# Tuning an antibody Fv against a GntR-family repressor

The target is the GntR-family acetoin transport repressor from Lactiplantibacillus. The binder, an antibody Fv, sits on a loop bearing both charged and hydrophobic side chains, and on the helices flanking it.

Target sequence: MPFATNGAPYYEQLVMQIKQQIVQEVLRPGDQLPSIRAMASEMHLNPNTVSKAYQILEHQRAVYTVKGRGTFVSESSQIATDSNAVDDLQTRLQSLLTEAQFLGISAQQVQAWVTTAYQKGESRDEYPS

Starting Fv: VH: QVQLVQSGAEVKKPGASVKVSCKASGYTFTDYYIHWVRQAPGQGLEWMGYIYAGSGYIKYAQNFQDRVTMTRDTSISTAYMELSRLRSDDTAVYYCAREDPNVLKKGVMDYWGQGTTVTVSS VL: DIVMSQSPSSLSASVGDRVTITCKSSQSTSFLMYLRNLLAWYQQKPGKSPKLLIYWASNRESGVPDRFSGSGSGTDFTLTISSLQPEDFATYYCQQYQKYFTFGQGTKLEIK

Structure prediction before any mutation:
């Protein structure tokens, strides 16, 4: 099972997994996600959990639904234009940085974490040979 | 009866461009990806990139990114690959291939065109 | 980037033989719940376009004879032909499709 039992709710974990796959270009614009039932069966999740994850992704414009056809990955330009989401993200990041300073984590260590995270998510550096 | 029918063989000089077409039939063209893969004489298969026929979304392999252009015309269910600034080592058979975007069921190139031979020589 | 290595590069066999071709990837090919390995096998005869044999590491494409089977997971994969037929002499390619698209260098299967 790819989900932590004592972590965030399973629907949040599924949302983050799908976003990570979009960032890494494993899931590409226009790719079809499994149906709610197929995903629930494959992941051993309640269908309501999968439905909630898909609704969150659609609200965030990461995916879109075509009735009778299914759920598909959105074009990346739809995500990048939401300035309120960017502002909210910056505010949450500032809160995490305050916690890091309280724990004595240096700016250099945070910078190393950022570098590592962006290298793992950087799709252009992972072209097929 | 899914079919991908490609344009005919081309002979080009170094520095020229070539545009290969791939006409699809027997399925809903706009629901699928079209990939381009080439094979130099006696060599293996080399992925060049893809286009999603519905939206026109493109991804190029890095070593072709500055020379390749992939387009499609949905009104005639046809994809195109244009390679510019040709070199002798671009001599190859160029294939188009279809991919179903439903990664849970299929995510591979299930139908291929017949190939287009491009020869680049002085 | 994900590099695919096939072994052997070529091999000679007789009709009726059991043949095994291996493919190793530099990174895991697992996708969504680790229930799908995004690895395919193709057959290519001289002068012809490639033909899909196996998808998701082990699922035969429609119309592919039962003697072709795929196995493996993660980084290590195998194509097996259980009883070689005359029409099976070809070059075989593995391909990962988890992150972009990478082909193995091919395995040429020749008649002994």
């Amino acid at each position: 099972m790819p989900f932590a039992t004592n972590g965030a709710p399973y629907y949040e974990q599924l949302v983050m997994q799908i976003k990570q796959q979009i960032v890494q270009e494993v899931l590409r614009p226009g790719d079809q996600l499994p149906s709610i039932r197929a995903m629930a069966s494959e992941m051993h999740l309640n269908p309501n959990t999968v439905s909630k994850a898909y609704q969150i992704l659609e609200h965030q414009r990461a995916v879109y639904t075509v009735k009778g056809r299914g759920t598909f990955v959105s074009e990346s330009s739809q995500i990048a234009t939401d300035s309120n989401a960017v502002d909210d993200l910056q505010t949450r990041l500032q809160s995490l940085l305050t916690e890091a300073q309280f724990l004595g984590i240096s700016a250099q260590q945070v910078q190393a974490w950022v570098t590592t995270a962006y290298q793992k998510g950087e799709s252009r550096d992972e072209y097929p040979s | 009866q899914v079919q991908l029918v490609q344009s005919g063989a081309e002979v080009k000089k170094p520095g020229a461009s070539v545009k290969v077409s791939c006409k699809a039939s027997g399925y809903t063209f706009t629901d699928y990806y079209i990939h381009w893969v080439r094979q130099a004489p006696g060599q293996g298969l080399e992925w060049m990139g893809y286009i999603y026929a519905g939206s026109g979304y493109i991804k190029y392999a890095q070593n072709f990114q500055d020379r390749v252009t992939m387009t499609r015309d949905t009104s005639i269910s046809t994809a195109y690959m244009e390679l510019s600034r040709l070199r002798s080592d671009d001599t190859a058979v160029y294939y188009c291939a279809r991919e179903d975007p439903n990664v849970l069921k299929k995510g591979v190139m299930d139908y291929w065109g017949q190939g287009t031979t491009v020869t680049v020589s002085s | 980037d994900i590099v695919m290595s096939q072994s052997p590069s070529s091999l000679s066999a007789s009709v009726g033989d059991r043949v095994t071709i291996t493919c190793k990837s530099s990174q895991s090919t697992s996708f969504l719940m680790y229930l799908r390995n995004l690895l395919a096998w193709y057959q290519q005869k001289p002068g012809k376009s490639p033909k899909l044999l196996i998808y998701w590491a082990s699922n035969r494409e429609s119309g592919v004879p039962d003697r072709f089977s795929g196995s493996g997971s993660g980084t290590d994969f195998t194509l097996t032909i259980s009883s070689l037929q005359p029409e099976d002499f070809a070059t075989y390619y593995c391909q990962q499709y988890q992150k972009y698209f990478t082909f193995g260098q091919g395995t040429k299967l020749e008649i002994k």

All the complexes here are computer models, and the binding outcomes are predictions drawn from them, with nothing measured. H: and L: mark the binder's heavy and light chains, unprefixed residues are the target's, and numbering is sequential along each chain. Every round mutates the incumbent, the best design so far.

## 1. H:E99A

H:E99, in CDR-H3, forms a salt bridge with R28. In our computational screen, H:E99A is predicted to weaken binding, so the starting design stays. The mutant cannot be placed reliably on the target, but losing the charge that pairs with R28 is the likely cost.

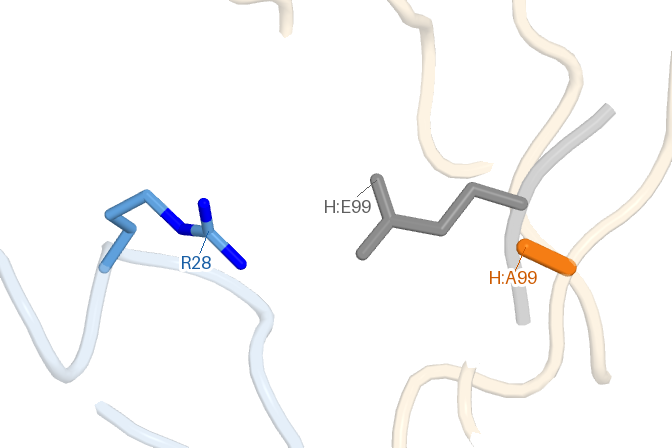
H:E99A beside R28, with the old side chain gray, the new one orange and target residues blue. Only one of the repeated predictions is pictured each time, with dashes for its possible hydrogen bonds; some don't hold up in repeat predictions, and the text doesn't count them.

## 2. H:Y52L

H:Y52, in CDR-H2, rests against G30. With H:Y52L, predicted binding improves greatly, and this variant becomes the incumbent.

Leucine keeps the G30 contact, while L:Q98 gains one with V26 and H:S55 loses its hydrogen bond to E75. Glycine leaves the target's backbone exposed, and a side chain smaller than tyrosine may let the Fv settle against it more comfortably.

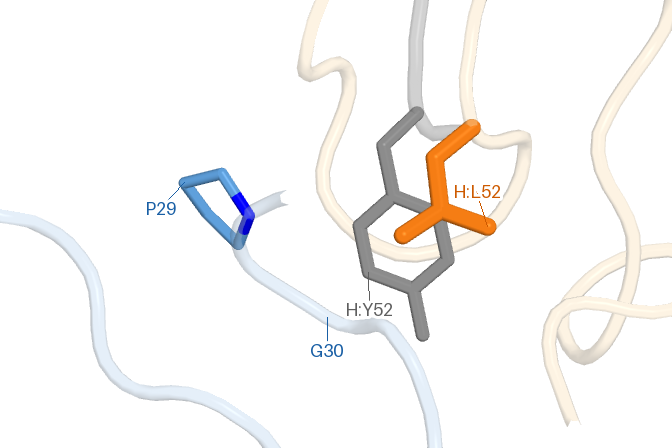
H:Y52L with P29 and G30.

## 3. H:Y57W + H:L104K + L:L35H

H:Y57 touches P29, H:L104 lies against P34 and E42, and L:L35 meets M43. Should these mutations be adopted, the target is expected to be held more weakly, so the incumbent stands.

In a shifted pose, tryptophan still meets P29 and histidine hydrogen-bonds to the E42 backbone, but lysine finds no lasting partner. H:V103 also loses its backbone hydrogen bond to Q32. Removing the hydrophobic cover from P34 may contribute, though the three effects cannot be separated.

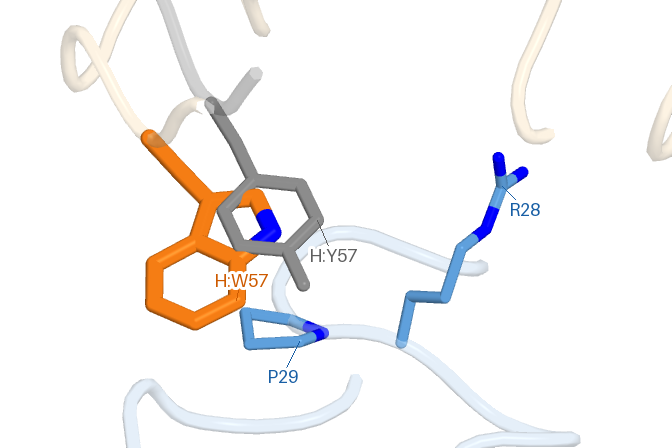
H:Y57W with R28 and P29.

## 4. L:M33F

L:M33, in CDR-L1, contacts Q17. Our calculations indicate that L:M33F is roughly neutral toward complex formation, and methionine stays. The ring reaches L14, Q21, M39 and M43 as well as Q17. The contacts do not explain why this wider footprint earns nothing.

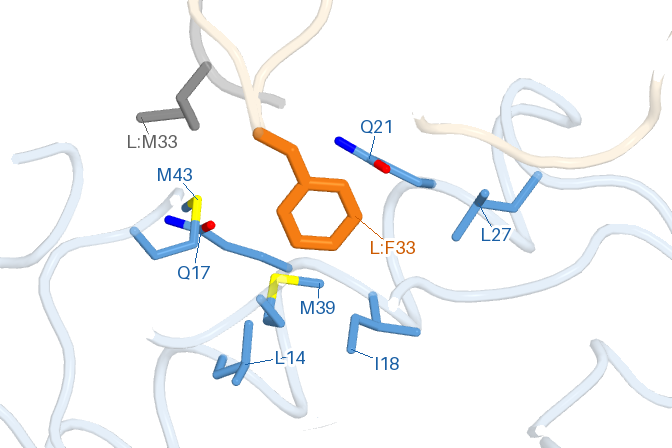
L:M33F among L14, Q17, Q21, M39 and M43, with the old binder overlaid on the new pose.

## 5. H:N102G

H:N102, in CDR-H3, leans on Q32. Benchmarked against the incumbent, the glycine variant ranks lower for predicted binding and is dropped.

Glycine only grazes Q32, and its neighbors suffer too: H:V103 loses its backbone bond to Q32, and H:L104 leaves P34. The extra flexibility probably unsettles the loop shape that aligns these residues.

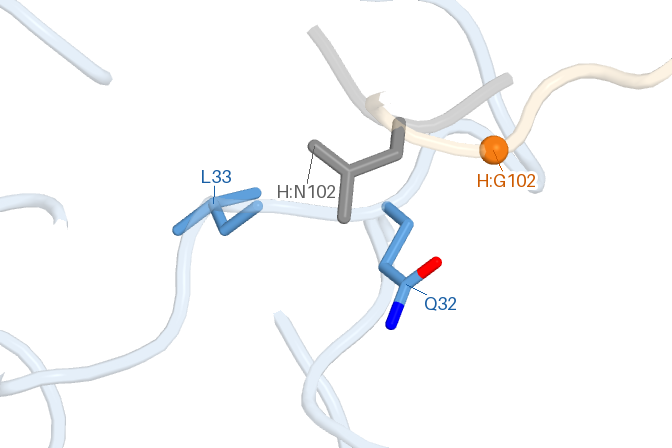
H:N102G with Q32 and L33.

## 6. H:Y33E + H:K59R + L:Y100L

H:Y33, in CDR-H1, lies against R28 and hydrogen-bonds to D31 and the P29 backbone. H:K59 forms a salt bridge with E25, while L:Y100 hydrogen-bonds to E25 and touches Y127. Our screen predicts that the combination weakens binding, so it is set aside.

The pose moves. Arginine preserves the salt bridge, but leucine only brushes E25 and R28, and glutamate sits near the equally negative D31. That repulsion and the lost tyrosine contacts are plausible causes.

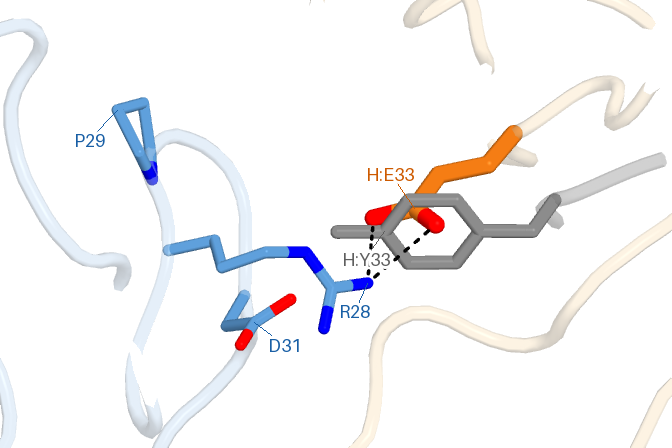
H:Y33E with R28, P29 and D31.

## 7. H:P101I

H:P101, in CDR-H3, shares a backbone-to-backbone hydrogen bond with Q32. The modeled consequence of H:P101I is that binding improves, and it joins H:Y52L in the incumbent.

Isoleucine keeps that bond and adds packing against Q32 and F72. Elsewhere, H:K106 gains a hydrogen bond to the V26 backbone, and H:Y33 trades its P29 bond for one to R28. The branched side chain likely covers surface that proline cannot reach.

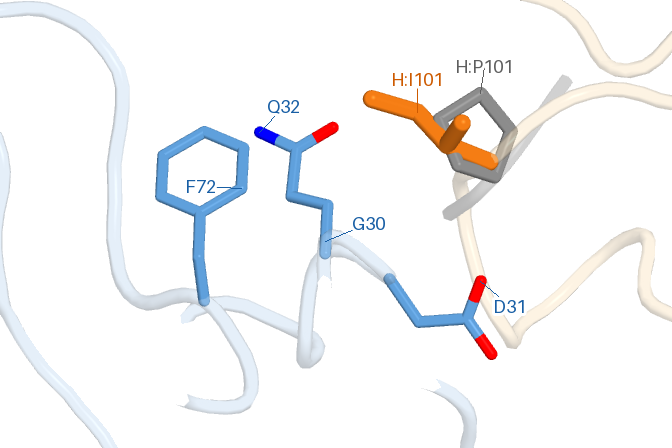
H:P101I with G30, D31, Q32 and F72.

## 8. L:Y34I

L:Y34, in CDR-L1, has no consistent target partner. Should isoleucine replace it, the target is predicted to be held about as tightly, so tyrosine remains. The pose shifts and isoleucine merely skims M39 and M43, suggesting that neither side chain contributes much.

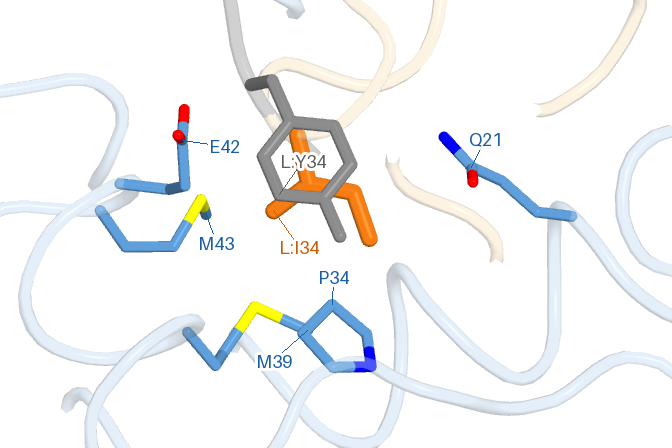
L:Y34I with P34, M39, E42 and M43.

## 9. H:Y33N + H:L104V + L:L38D

H:Y33 lies along R28 and hydrogen-bonds to it and D31. H:L104 covers P34 and E42, and L:L38 just reaches V26. Our calculations indicate that this set strongly disfavors complex formation, and the incumbent is kept.

In the altered pose, asparagine hardly reaches R28, and neither valine nor aspartate holds a contact. H:I101 also loses its packing against Q32. The two heavy-chain replacements may simply be too short, although neither is tested alone.

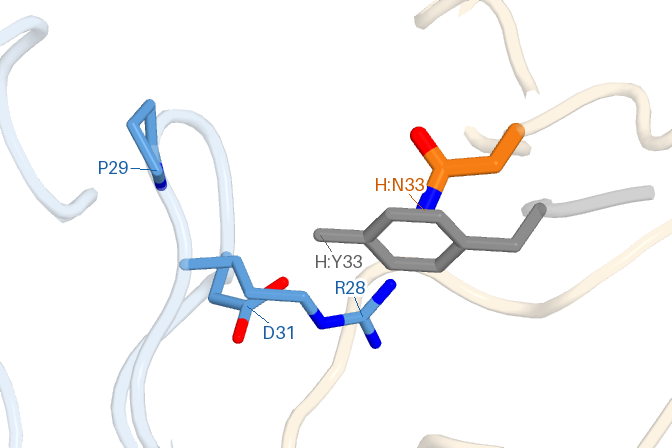
H:Y33N with R28, P29 and D31.

## 10. H:Y50D + L:F31N + L:L35K

H:Y50 flanks R28, L:F31 sits against Q21 and V26, and L:L35 currently has no stable contact. Against the incumbent, this variant ranks lower for predicted binding and is discarded.

Each new residue finds a partner: aspartate forms a salt bridge with R28, asparagine hydrogen-bonds to Q21, and lysine touches P2. However, the pose shifts, H:Y33 loses its bond to R28, and H:K106 leaves V26. The new polar contacts apparently fail to repay the lost aromatic packing.

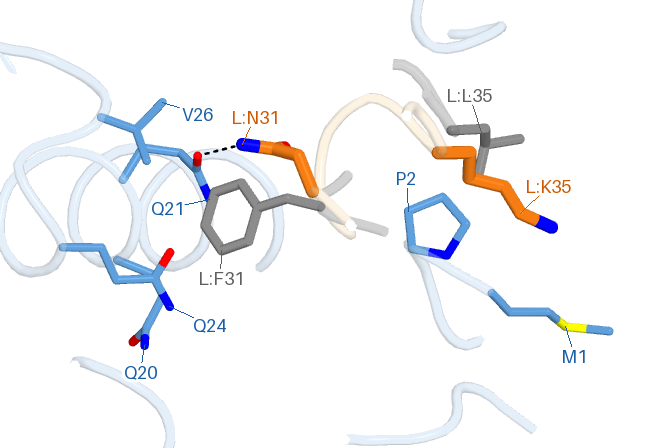
L:F31N and L:L35K with P2, Q21 and V26.

## 11. H:L52H + H:V103T + H:L104R

H:L52 touches G30, and H:L104 meets P34 and E42. H:V103 nestles against L27 and the stretch from D31 to P34, pairing backbones with Q32. The screen predicts much weaker binding for this trio, so none is retained.

Histidine makes only glancing contact, threonine keeps just its packing against Q32 and P34, and arginine has no settled partner. Both CDR-H3 backbone bonds to Q32 disappear. Polar side chains seem poorly suited to this group of positions, though the blame cannot be divided.

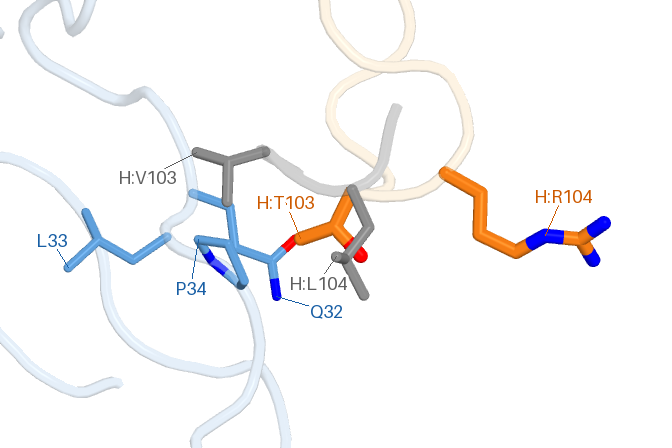
H:V103T and H:L104R with Q32, L33 and P34, with the old binder overlaid on the new pose.

## 12. H:Y57A + L:L32I + L:L35S

H:Y57 contacts R28 and P29, L:L32 brushes Q17 and Q21, and L:L35 lacks a regular partner. For this combination, computed binding holds about level, and the incumbent is unchanged.

Alanine loses touch with the target, isoleucine meets P2, and serine grazes E42. These positions look tolerant, unless opposing effects are canceling.

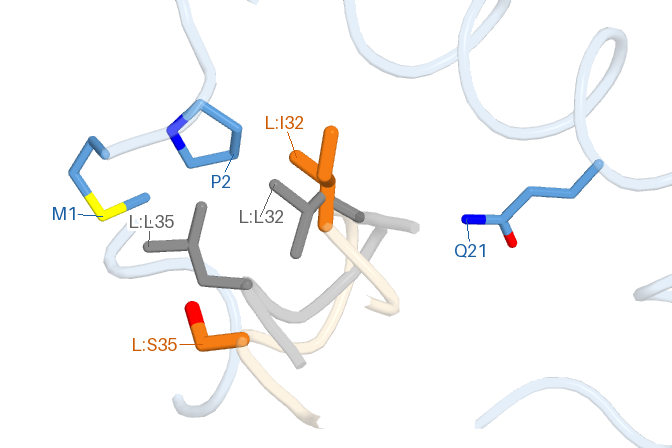
L:L32I and L:L35S with M1, P2 and Q21.

## 13. H:D100S + L:R36H + L:Y97S

L:R36, in CDR-L1, forms a salt bridge with E42. Neither H:D100 in CDR-H3 nor L:Y97 in CDR-L3 engages the target consistently. Should all three mutations be adopted, the target is expected to be held more tightly, so they enter the incumbent together.

Histidine hydrogen-bonds to E42 and lies against it, while both serines remain without a steady partner. The contacts do not clearly explain the gain, which could come from histidine's fit or from indirect effects on loop shape.

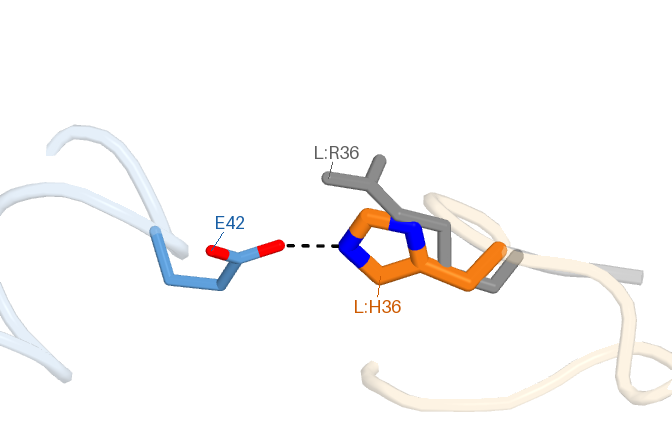
L:R36H with E42.

## 14. H:Y57H

H:Y57, in CDR-H2, rests on P29. Our calculations indicate that H:Y57H is about neutral toward complex formation, so tyrosine stays. Histidine instead touches and hydrogen-bonds to E75, while H:L52 loses G30. Together with round 12, this suggests that the P29 contact is dispensable.

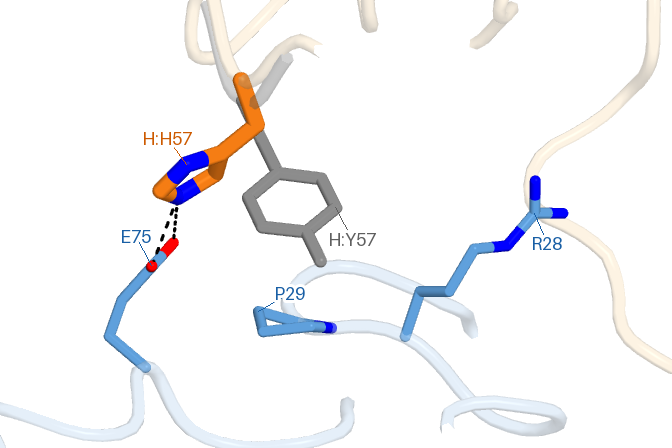
H:Y57H with R28, P29 and E75.

## 15. H:Y33I + H:I101W + H:L104E

H:Y33 bonds to R28 and D31, H:I101 engages Q32 and F72, and H:L104 lies against P34 and E42. Benchmarked against the incumbent, the variant ranks far lower for predicted binding and is rejected.

The pose changes, leaving H:I33 scarcely touching R28, tryptophan against G30, and glutamate without a stable contact. Both backbone bonds to Q32 are lost again. Tryptophan may be too bulky and glutamate may be repelled by E42, compounding the loss of the tyrosine.

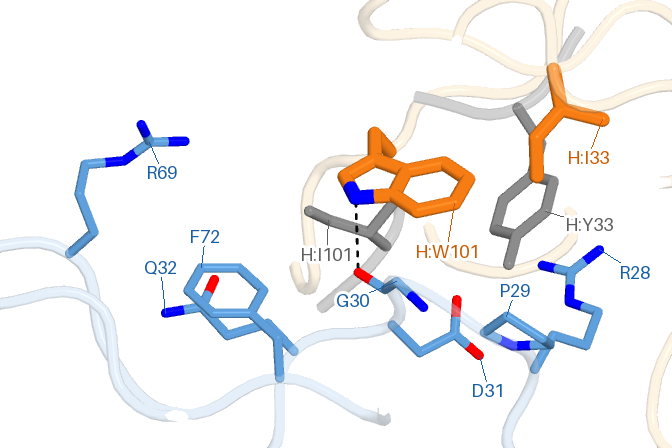
H:I101W and H:Y33I with R28, G30, D31, Q32 and F72.

## 16. H:Y33Q

H:Y33 offers packing against R28 plus hydrogen bonds to R28 and D31. In our screen, H:Y33Q is predicted to weaken binding, and the incumbent remains.

Glutamine bonds to both partners, but the packing against R28 is gone and the pose shifts. Because this mutation comes alone, it is the clearest hint that the aromatic ring itself matters.

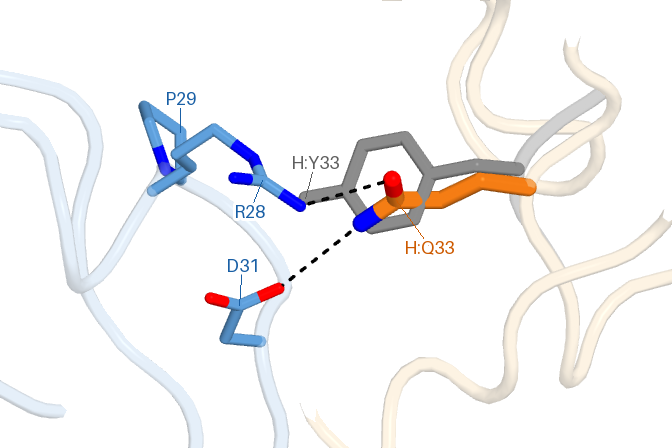
H:Y33Q with R28, P29 and D31.

## What this target wants from a binder

The best design carries H:Y52L + H:D100S + H:P101I + L:R36H + L:Y97S. Its predicted binding is far better than the starting Fv's, and its interface is modeled with confidence.

Final Fv: VH: QVQLVQSGAEVKKPGASVKVSCKASGYTFTDYYIHWVRQAPGQGLEWMGYILAGSGYIKYAQNFQDRVTMTRDTSISTAYMELSRLRSDDTAVYYCARESINVLKKGVMDYWGQGTTVTVSS VL: DIVMSQSPSSLSASVGDRVTITCKSSQSTSFLMYLHNLLAWYQQKPGKSPKLLIYWASNRESGVPDRFSGSGSGTDFTLTISSLQPEDFATYYCQQSQKYFTFGQGTKLEIK

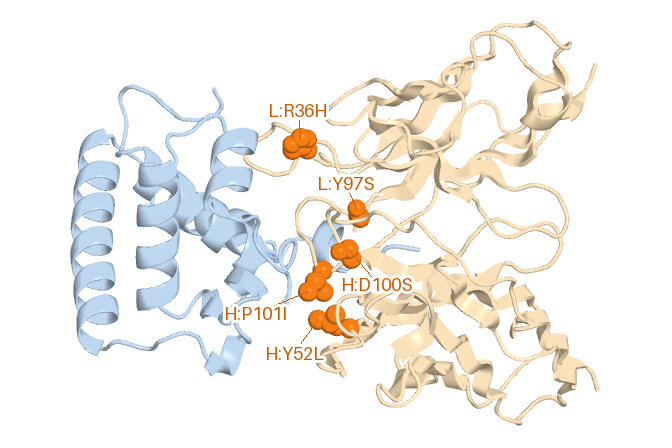
The final complex, with the target pale blue, the binder pale orange and side chains that differ from the start as orange spheres.

The predictions favor surrounding R28 with an acid at H:99 and a tyrosine at H:33, which also bonds to D31. They prefer leucine at H:52 against G30 and isoleucine at H:101 against Q32 and F72, in a CDR-H3 that keeps H:N102 and its backbone pairing with Q32.

Grouped mutations give less direct support for aromatics at H:50 and L:31, and for hydrophobic H:V103 and H:L104 over P34. Histidine at L:36, facing E42, is favored in company with serines at H:100 and L:97. Positions H:57, L:33 and L:34 appear to allow some variety.

The models argue against glycine at H:102 and against replacing H:Y33, and every combination that charges or shortens H:L104 fares worse. Overall, they favor preserving close packing and backbone pairing along the target's loop over trading either for extra polar contacts.